The target was Tctex1 domain-containing protein 2 from Oomycota.

Target sequence: MVAPSSLEDMTGIRLHPRLKPTTTKMKHILSQVLQEKLEKNVYQADKSAALTKELTDAIKMQLKAGNYPRFKYIVQVVLGEQRGEGVRMGCRCLWDAGIDCYASETFVNDSLFCVAVAYAVYLY

Starting nanobody binder, numbered sequentially along the chain: QVQLVESGGGLVQAGGSLRLSCAASESTLVPLNMGWFRQAPGPEREFVATINWDSGRQYYRNSVKGRFTISRDNAKNTVYLQMNNMKPEDTAVYYCAALYLDLGRSPSFEYYWGQGTQVTVSS

Here is the predicted structure of the unmutated complex.
Amino acid sequence: MVAPSSLEDMTGIRLHPRLKPTTTKMKHILSQVLQEKLEKNVYQADKSAALTKELTDAIKMQLKAGNYPRFKYIVQVVLGEQRGEGVRMGCRCLWDAGIDCYASETFVNDSLFCVAVAYAVYLY
Amino acid sequence: QVQLVESGGGLVQAGGSLRLSCAASESTLVPLNMGWFRQAPGPEREFVATINWDSGRQYYRNSVKGRFTISRDNAKNTVYLQMNNMKPEDTAVYYCAALYLDLGRSPSFEYYWGQGTQVTVSS
């Protein structure tokens, strides 16, 4: 008998992930990273791009540490000066109904605002 | 289409209190946060207070901490700003603002703004 290499192949059970990230866990990661990096931070235009990358990388690293097989993460971070201006940001990812999940969190202080969104995408 | 309706502005003496409210119109979207900005004579709106809709986490401009309190009623899609111990420098047009994540064909962040309500603090 050939041992199957996937969950479906092993048992005939339909292909659904047994382990997946939850919105609650993802939101906790977003909140923790934003608080740690931004709580005492002041907006500096010349350092904004580097800080945005640092936030994105830290969020991706913590999401990946959960070790959910076949999940990929997309992280979007918007960091801006607190001037009462709107921001518009687009994303090209498409949802796969029933499997994909996301979480978002915002951070605000006198000088900056930040919006972070993380999407978990299952790869069949 | 989300519309924001503010109320509660007016004239108050220094040391007094006002309560602002802002209701969001019916929408299939839930905001990420809602809050208040203000604009005195001059070019820029300044942040006053926001509340994250899901978590309830509150953020305040340093100059209003301890005097202003933001709160929400999720059932009514309404945010409130209780303004105590008001000072002449609080005089401004106060704007309700809400940030939405639109997950349509191309997800986007969009701010919606109310029409503003005048708050005047006399000495």

All structures and changes in binding were computed predictions, not laboratory measurements.

## Round 1: Leu32Ile

Binding after Leu32Ile was predicted to be stronger, and the variant became the incumbent. In CDR1, the leucine had only grazed target Ser104, Thr106 and Val115, whereas isoleucine packed against Ser104. Elsewhere, binder Leu99 gained contact with target Val115, and binder Pro107 with target Trp95. A side chain branching nearer the backbone may have fitted these strands more snugly.

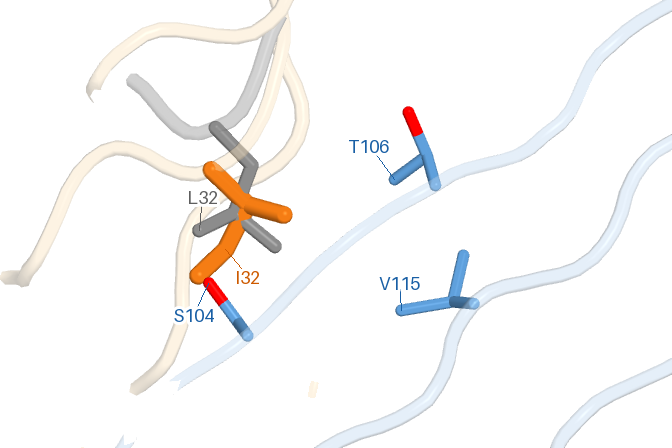
Leu32Ile, with the old side chain gray, the new one orange, and target Ser104, Thr106 and Val115 blue. In every panel, a dashed line is a polar contact in that particular model; the text counts only contacts that most of the models share.

## Round 2: Gln58Thr

Carrying Gln58Thr, the nanobody was expected to bind about as well as the incumbent, which was retained. Neither residue at this CDR2 position made a consistent target contact, which probably explained the tolerance.

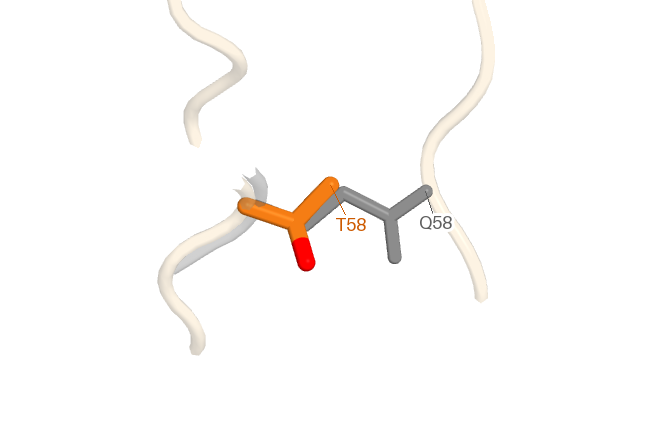
Gln58Thr, with no target residue near enough to draw.

## Round 3: Glu110Tyr

With Glu110Tyr, the modelled association deteriorated sharply, and the edit was dropped. The CDR3 glutamate had formed a salt bridge with target Arg88. The variant could not be placed reliably on the target, but a neutral tyrosine could not have supplied that charge pairing, a likely cause of the loss.

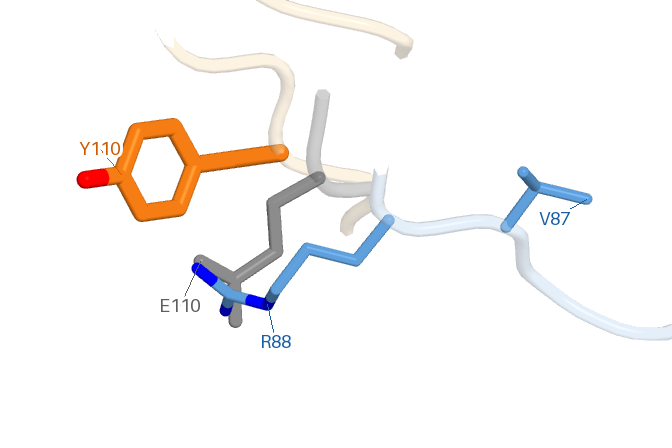
Glu110Tyr beside target Val87 and Arg88.

## Round 4: Asp54Ile and Leu101Ile

Asp54Ile and Leu101Ile were assessed together, and the verdict was a large predicted loss. In CDR2, Asp54 had formed a salt bridge with target Lys27; in CDR3, Leu101 had brushed target Val117 and Tyr119. Removing the charge was a plausible cause, but the new contacts were uncertain and neither edit was tested alone. Both were discarded.

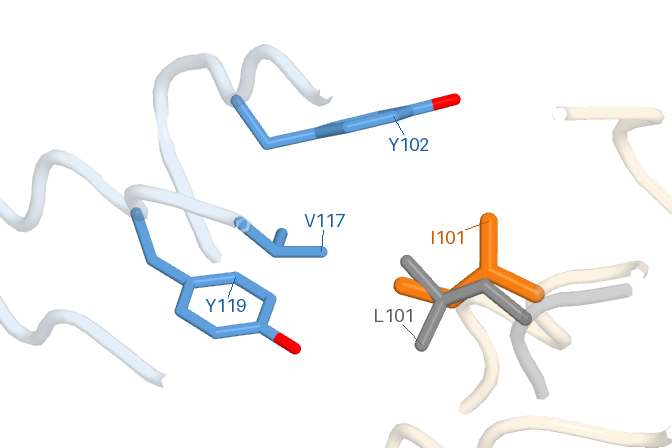
Leu101Ile, overlaid on the earlier design's pose, near target Tyr102, Val117 and Tyr119.

## Round 5: Tyr59Arg

Computed binding after Tyr59Arg was far weaker, so the tyrosine stayed. This CDR2 residue had hydrogen-bonded to target Gln35 and the Thr106 backbone while lying against target Thr106, Phe107 and Val108. No dependable complex emerged with arginine, whose flexible, charged side chain probably could not reproduce the combination of flat packing and hydrogen bonding.

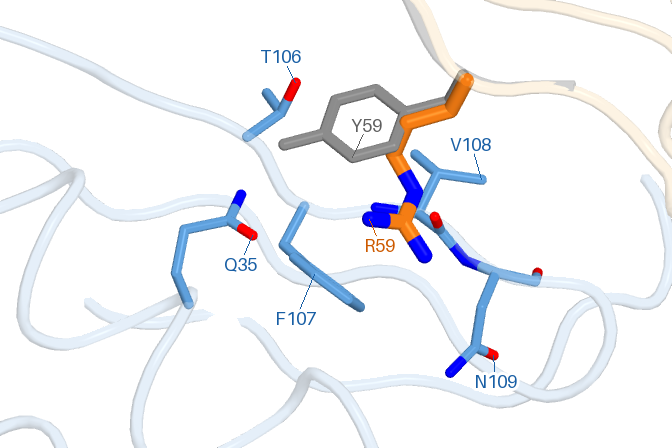
Tyr59Arg, overlaid on the earlier design's pose, with target Gln35, Thr106, Phe107 and Val108.

## Round 6: Asn33Pro

Carrying Asn33Pro, the nanobody was predicted to be a weaker binder than the incumbent and was set aside. A CDR1 hydrogen bond to target Thr106 gave way to simple packing, while binder Ser106 gained contact with target Arg92. The added packing apparently did not compensate for the lost bond, and proline may also have constrained the backbone unfavorably.

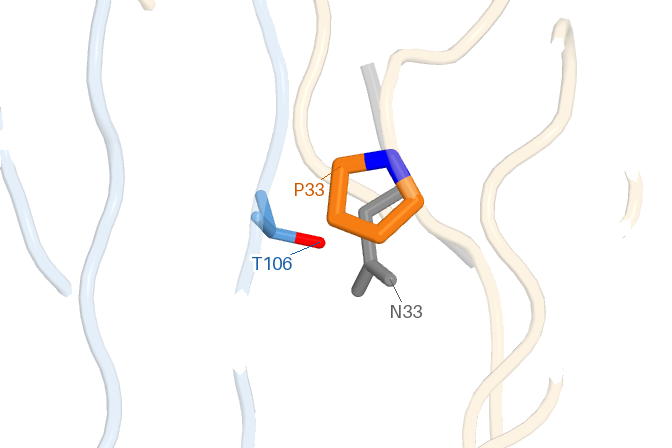
Asn33Pro beside target Thr106.

## Round 7: Asp54Glu

With Asp54Glu, the predicted association deteriorated, and aspartate was kept. Both acids rested against target Lys27 and formed a salt bridge with it, so the contacts did not explain the result. Glutamate's extra length and flexibility may have made the same pairing costlier to hold.

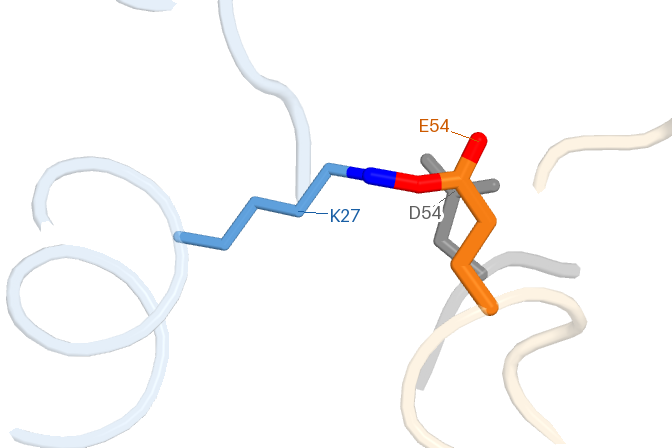
Asp54Glu beside target Lys27.

## Round 8: Gly104Lys

For Gly104Lys, the computed verdict was neutral, and the incumbent stood. Glycine and lysine alike only skimmed target Trp95, suggesting that this CDR3 position had room for a long, charged side chain but offered it no useful partner.

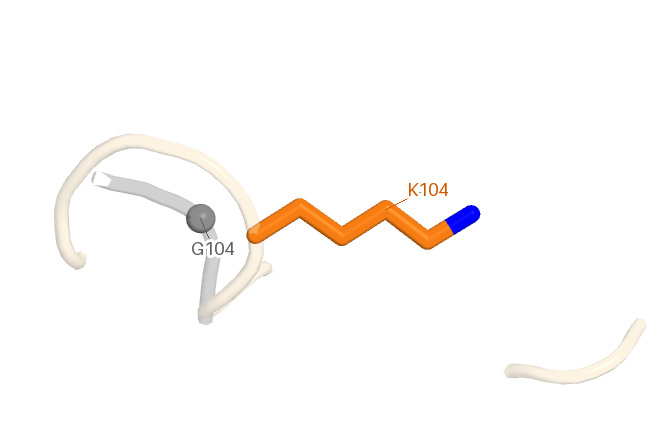
Gly104Lys, with no target residue close enough to be shown.

## Round 9: Ile32Phe and Arg105Asn

Binding after Ile32Phe and Arg105Asn was predicted to be much weaker, and neither was adopted. Binder Ile32 had packed against target Ser104, while Arg105 in CDR3 had lightly touched target Cys93, Leu94 and Trp95. The variant's placement was uncertain. Phenylalanine may have crowded the interface, but its effect could not be separated from the loss of arginine.

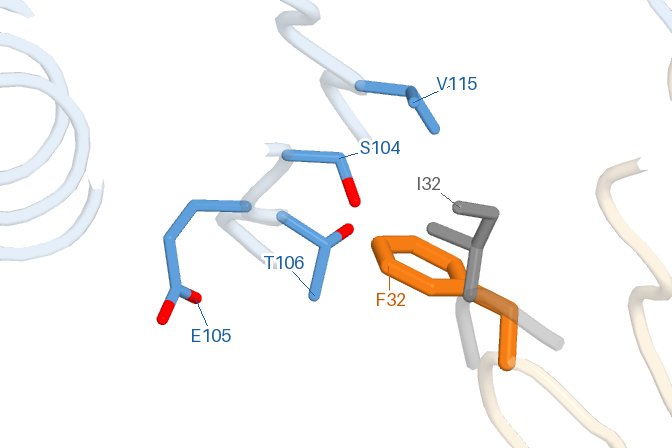
Ile32Phe among target Ser104, Glu105, Thr106 and Val115.

## Round 10: Ser106Pro

Carrying Ser106Pro, the nanobody was expected to bind more strongly than the incumbent, and the edit joined Leu32Ile. The CDR3 serine had hydrogen-bonded to the backbone of target Cys91; proline packed against that residue instead, and binder Glu110 gained packing with target Arg88. Proline's ring may have held the loop in a suitable shape, outweighing the lost bond.

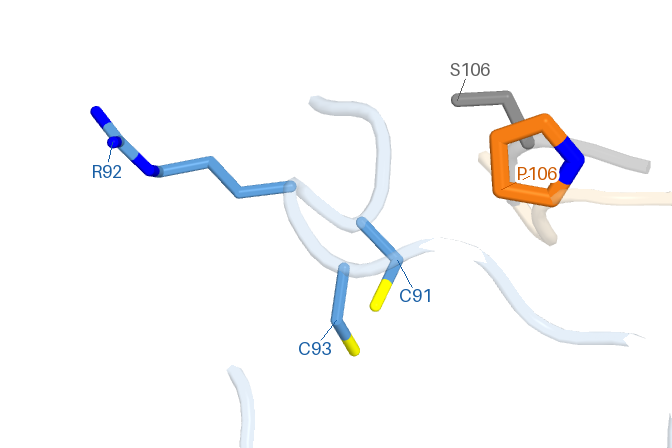
Ser106Pro alongside target Cys91, Arg92 and Cys93.

## Round 11: Pro106Ala and Phe109Tyr

With Pro106Ala and Phe109Tyr, the modelled association deteriorated greatly, and both CDR3 edits were rejected. Alanine scarcely reached target Cys91. Binder Tyr109 kept the backbone hydrogen bond to target Met89 and packing with Met89 and Val117, but lost target Gln76, Val78 and Val115. Backbone bonds from binder Arg45 to target Gly84 and binder Tyr111 to target Val87 also disappeared. The added hydroxyl may have suited this largely hydrophobic patch poorly, although removing proline could also have contributed.

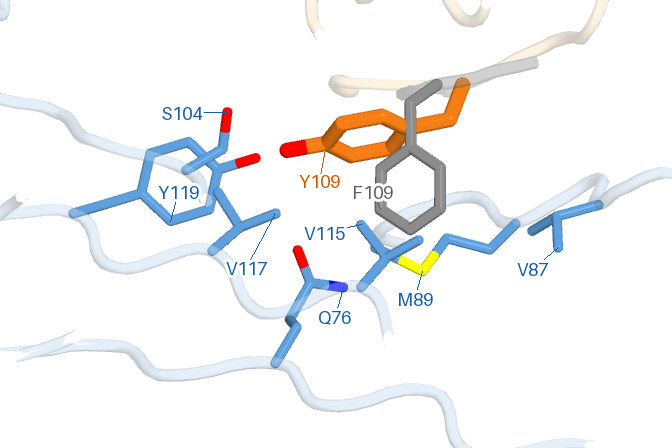
Phe109Tyr with nearby target residues, including Gln76, Met89, Val115 and Val117.

## Round 12: Pro107Ala and Tyr111Ser

Pro107Ala and Tyr111Ser together returned a predicted gain, and both CDR3 edits entered the incumbent. Alanine kept the backbone hydrogen bond to target Cys91 and contact with Tyr119, but lost target Trp95 and Ile99; binder Pro106 also stopped packing against Cys91. Serine gave up packing with target Val87, preserved the backbone pairing with it and the Gly86 contact, and added a side-chain hydrogen bond to the Val87 backbone. That bond may have offset the lost packing, though neither edit was isolated.

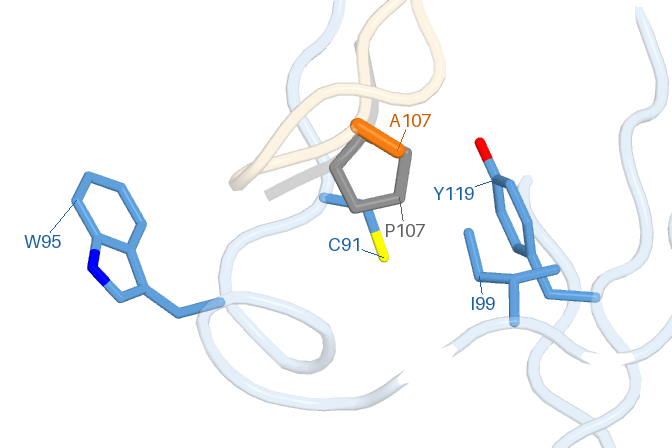
Pro107Ala among target Cys91, Trp95, Ile99 and Tyr119.

## Round 13: Ser111Leu

Predicted binding after Ser111Leu was far weaker, and serine was retained. Leucine still lay against target Gly86 but made no hydrogen bonds to Val87. Binder Pro106 regained target Cys91, while binder Ala107 lost target Tyr119 and binder Phe109 lost target Gln76. The nonpolar replacement appeared to loosen CDR3 from the target strand.

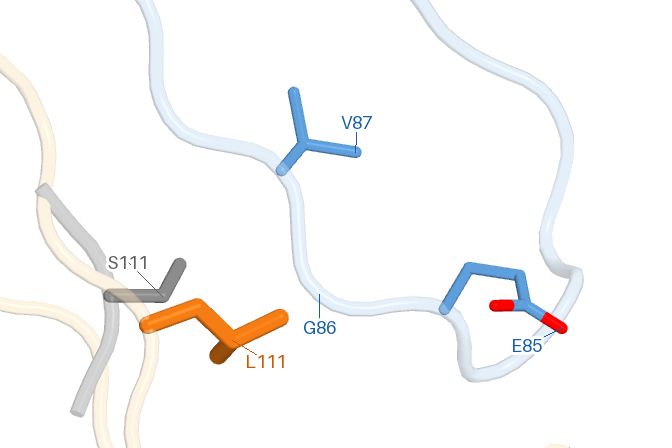
Ser111Leu beside target Glu85, Gly86 and Val87.

## Round 14: Val30Ile and Ala107Pro

Carrying Val30Ile and Ala107Pro, the nanobody was predicted to bind much like the incumbent, which remained. Either residue at CDR1 position 30 contacted target Tyr102. The restored proline kept the backbone bond to target Cys91 and contact with Tyr119, adding packing against target Cys91, Leu94 and Ile99. More contact thus brought no evident benefit. Unless these edits cancelled each other, Ser111 was the likelier source of the gain in round 12.

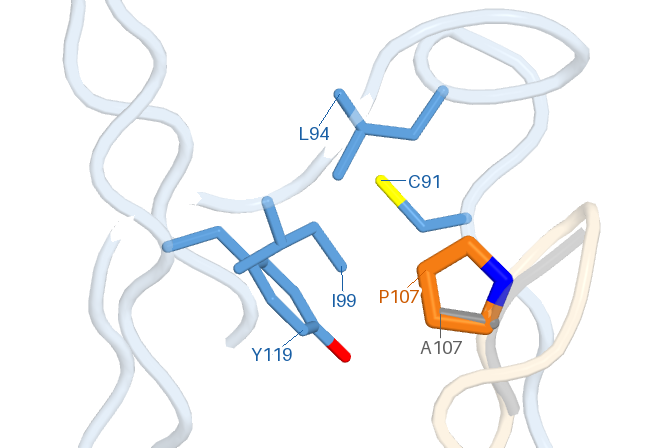
Ala107Pro among target Cys91, Leu94, Ile99 and Tyr119.

## Round 15: Asn52Phe and Leu103Phe

With Asn52Phe and Leu103Phe, the computed association deteriorated severely, and the pair was discarded. In CDR2, Asn52 had hydrogen-bonded to target Glu105 and Thr106; in CDR3, Leu103 had rested on target Tyr102. No trustworthy bound arrangement was obtained. Lost hydrogen bonds, crowding by either ring, or both could have been responsible.

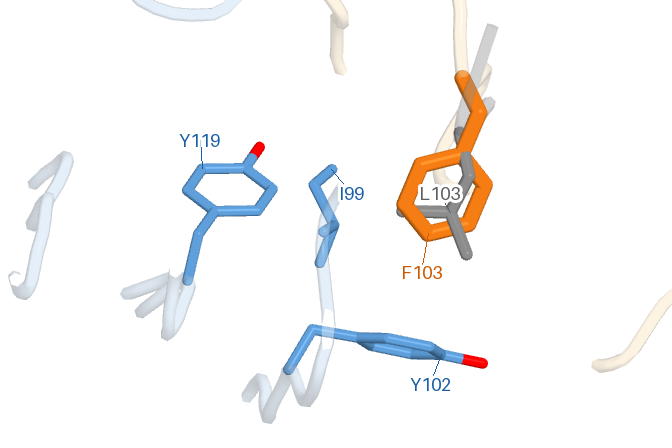
Leu103Phe, overlaid on the earlier design's pose, near target Ile99, Tyr102 and Tyr119.

## Round 16: Ser111Phe

The verdict on Ser111Phe was a large predicted loss, leaving the incumbent unchanged. Phenylalanine lost serine's contacts with target Gly86 and Val87 and merely grazed Met89. Binder Phe37 lost target Gly84, and binder Ala107 lost target Cys91 and Tyr119. Since tyrosine had maintained backbone pairing here in earlier designs, bulk alone seemed an insufficient explanation; a hydroxyl may have mattered.

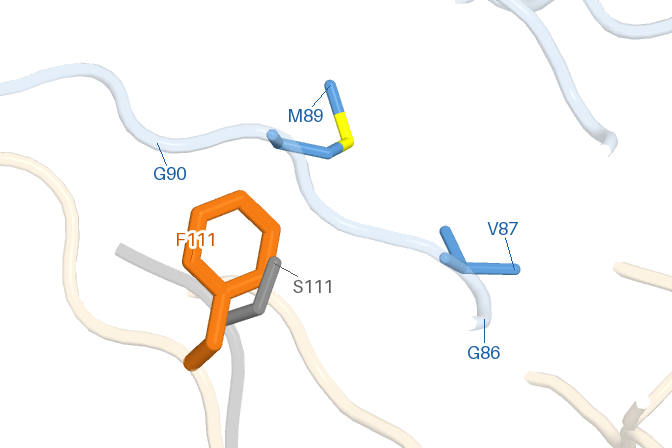
Ser111Phe with target Gly86, Val87, Met89 and Gly90.

## The resulting design

The best design came from round 12 and carried Leu32Ile, Ser106Pro, Pro107Ala and Tyr111Ser. Its predicted binding was far better than the starting nanobody's, and its interface was modelled with confidence.

Final sequence: QVQLVESGGGLVQAGGSLRLSCAASESTLVPINMGWFRQAPGPEREFVATINWDSGRQYYRNSVKGRFTISRDNAKNTVYLQMNNMKPEDTAVYYCAALYLDLGRPASFESYWGQGTQVTVSS

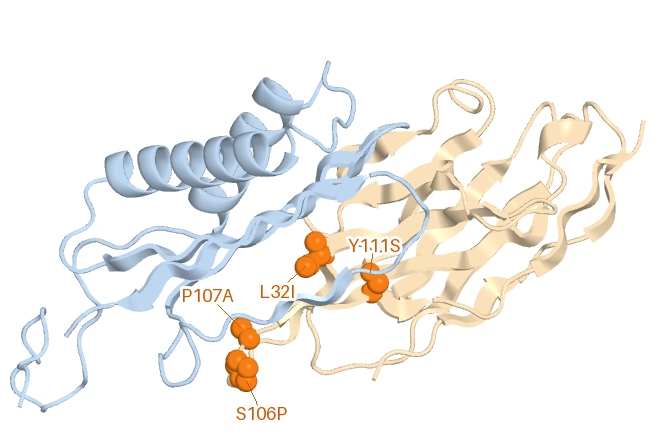
The final complex, with the target pale blue, the binder pale orange, and side chains differing from the start as orange spheres.

## What the target favored

The predictions favored a CDR3 whose backbone at positions 107, 109 and 111 paired with target Cys91, Met89 and Val87. The preferred binder side chains were proline at 106, alanine or proline at 107, phenylalanine at 109 on the hydrophobic patch, glutamate at 110 opposite target Arg88, and a small, hydrogen-bonding serine at 111.

Elsewhere on the binder, they favored a branched isoleucine at 32 against target Ser104, hydrogen bonds from Asn33, Asn52 and Tyr59 around target Thr106, and a short acid at 54 facing target Lys27. Binder positions 58 and 104 tolerated the edits tried.

The predictions argued against removing these charge pairs or the hydrogen bonds around target Thr106, lengthening binder Asp54, or placing leucine or phenylalanine at 111. Phenylalanine at binder positions 32, 52 or 103 and tyrosine at 109 were also suspect, though only on the evidence of paired edits.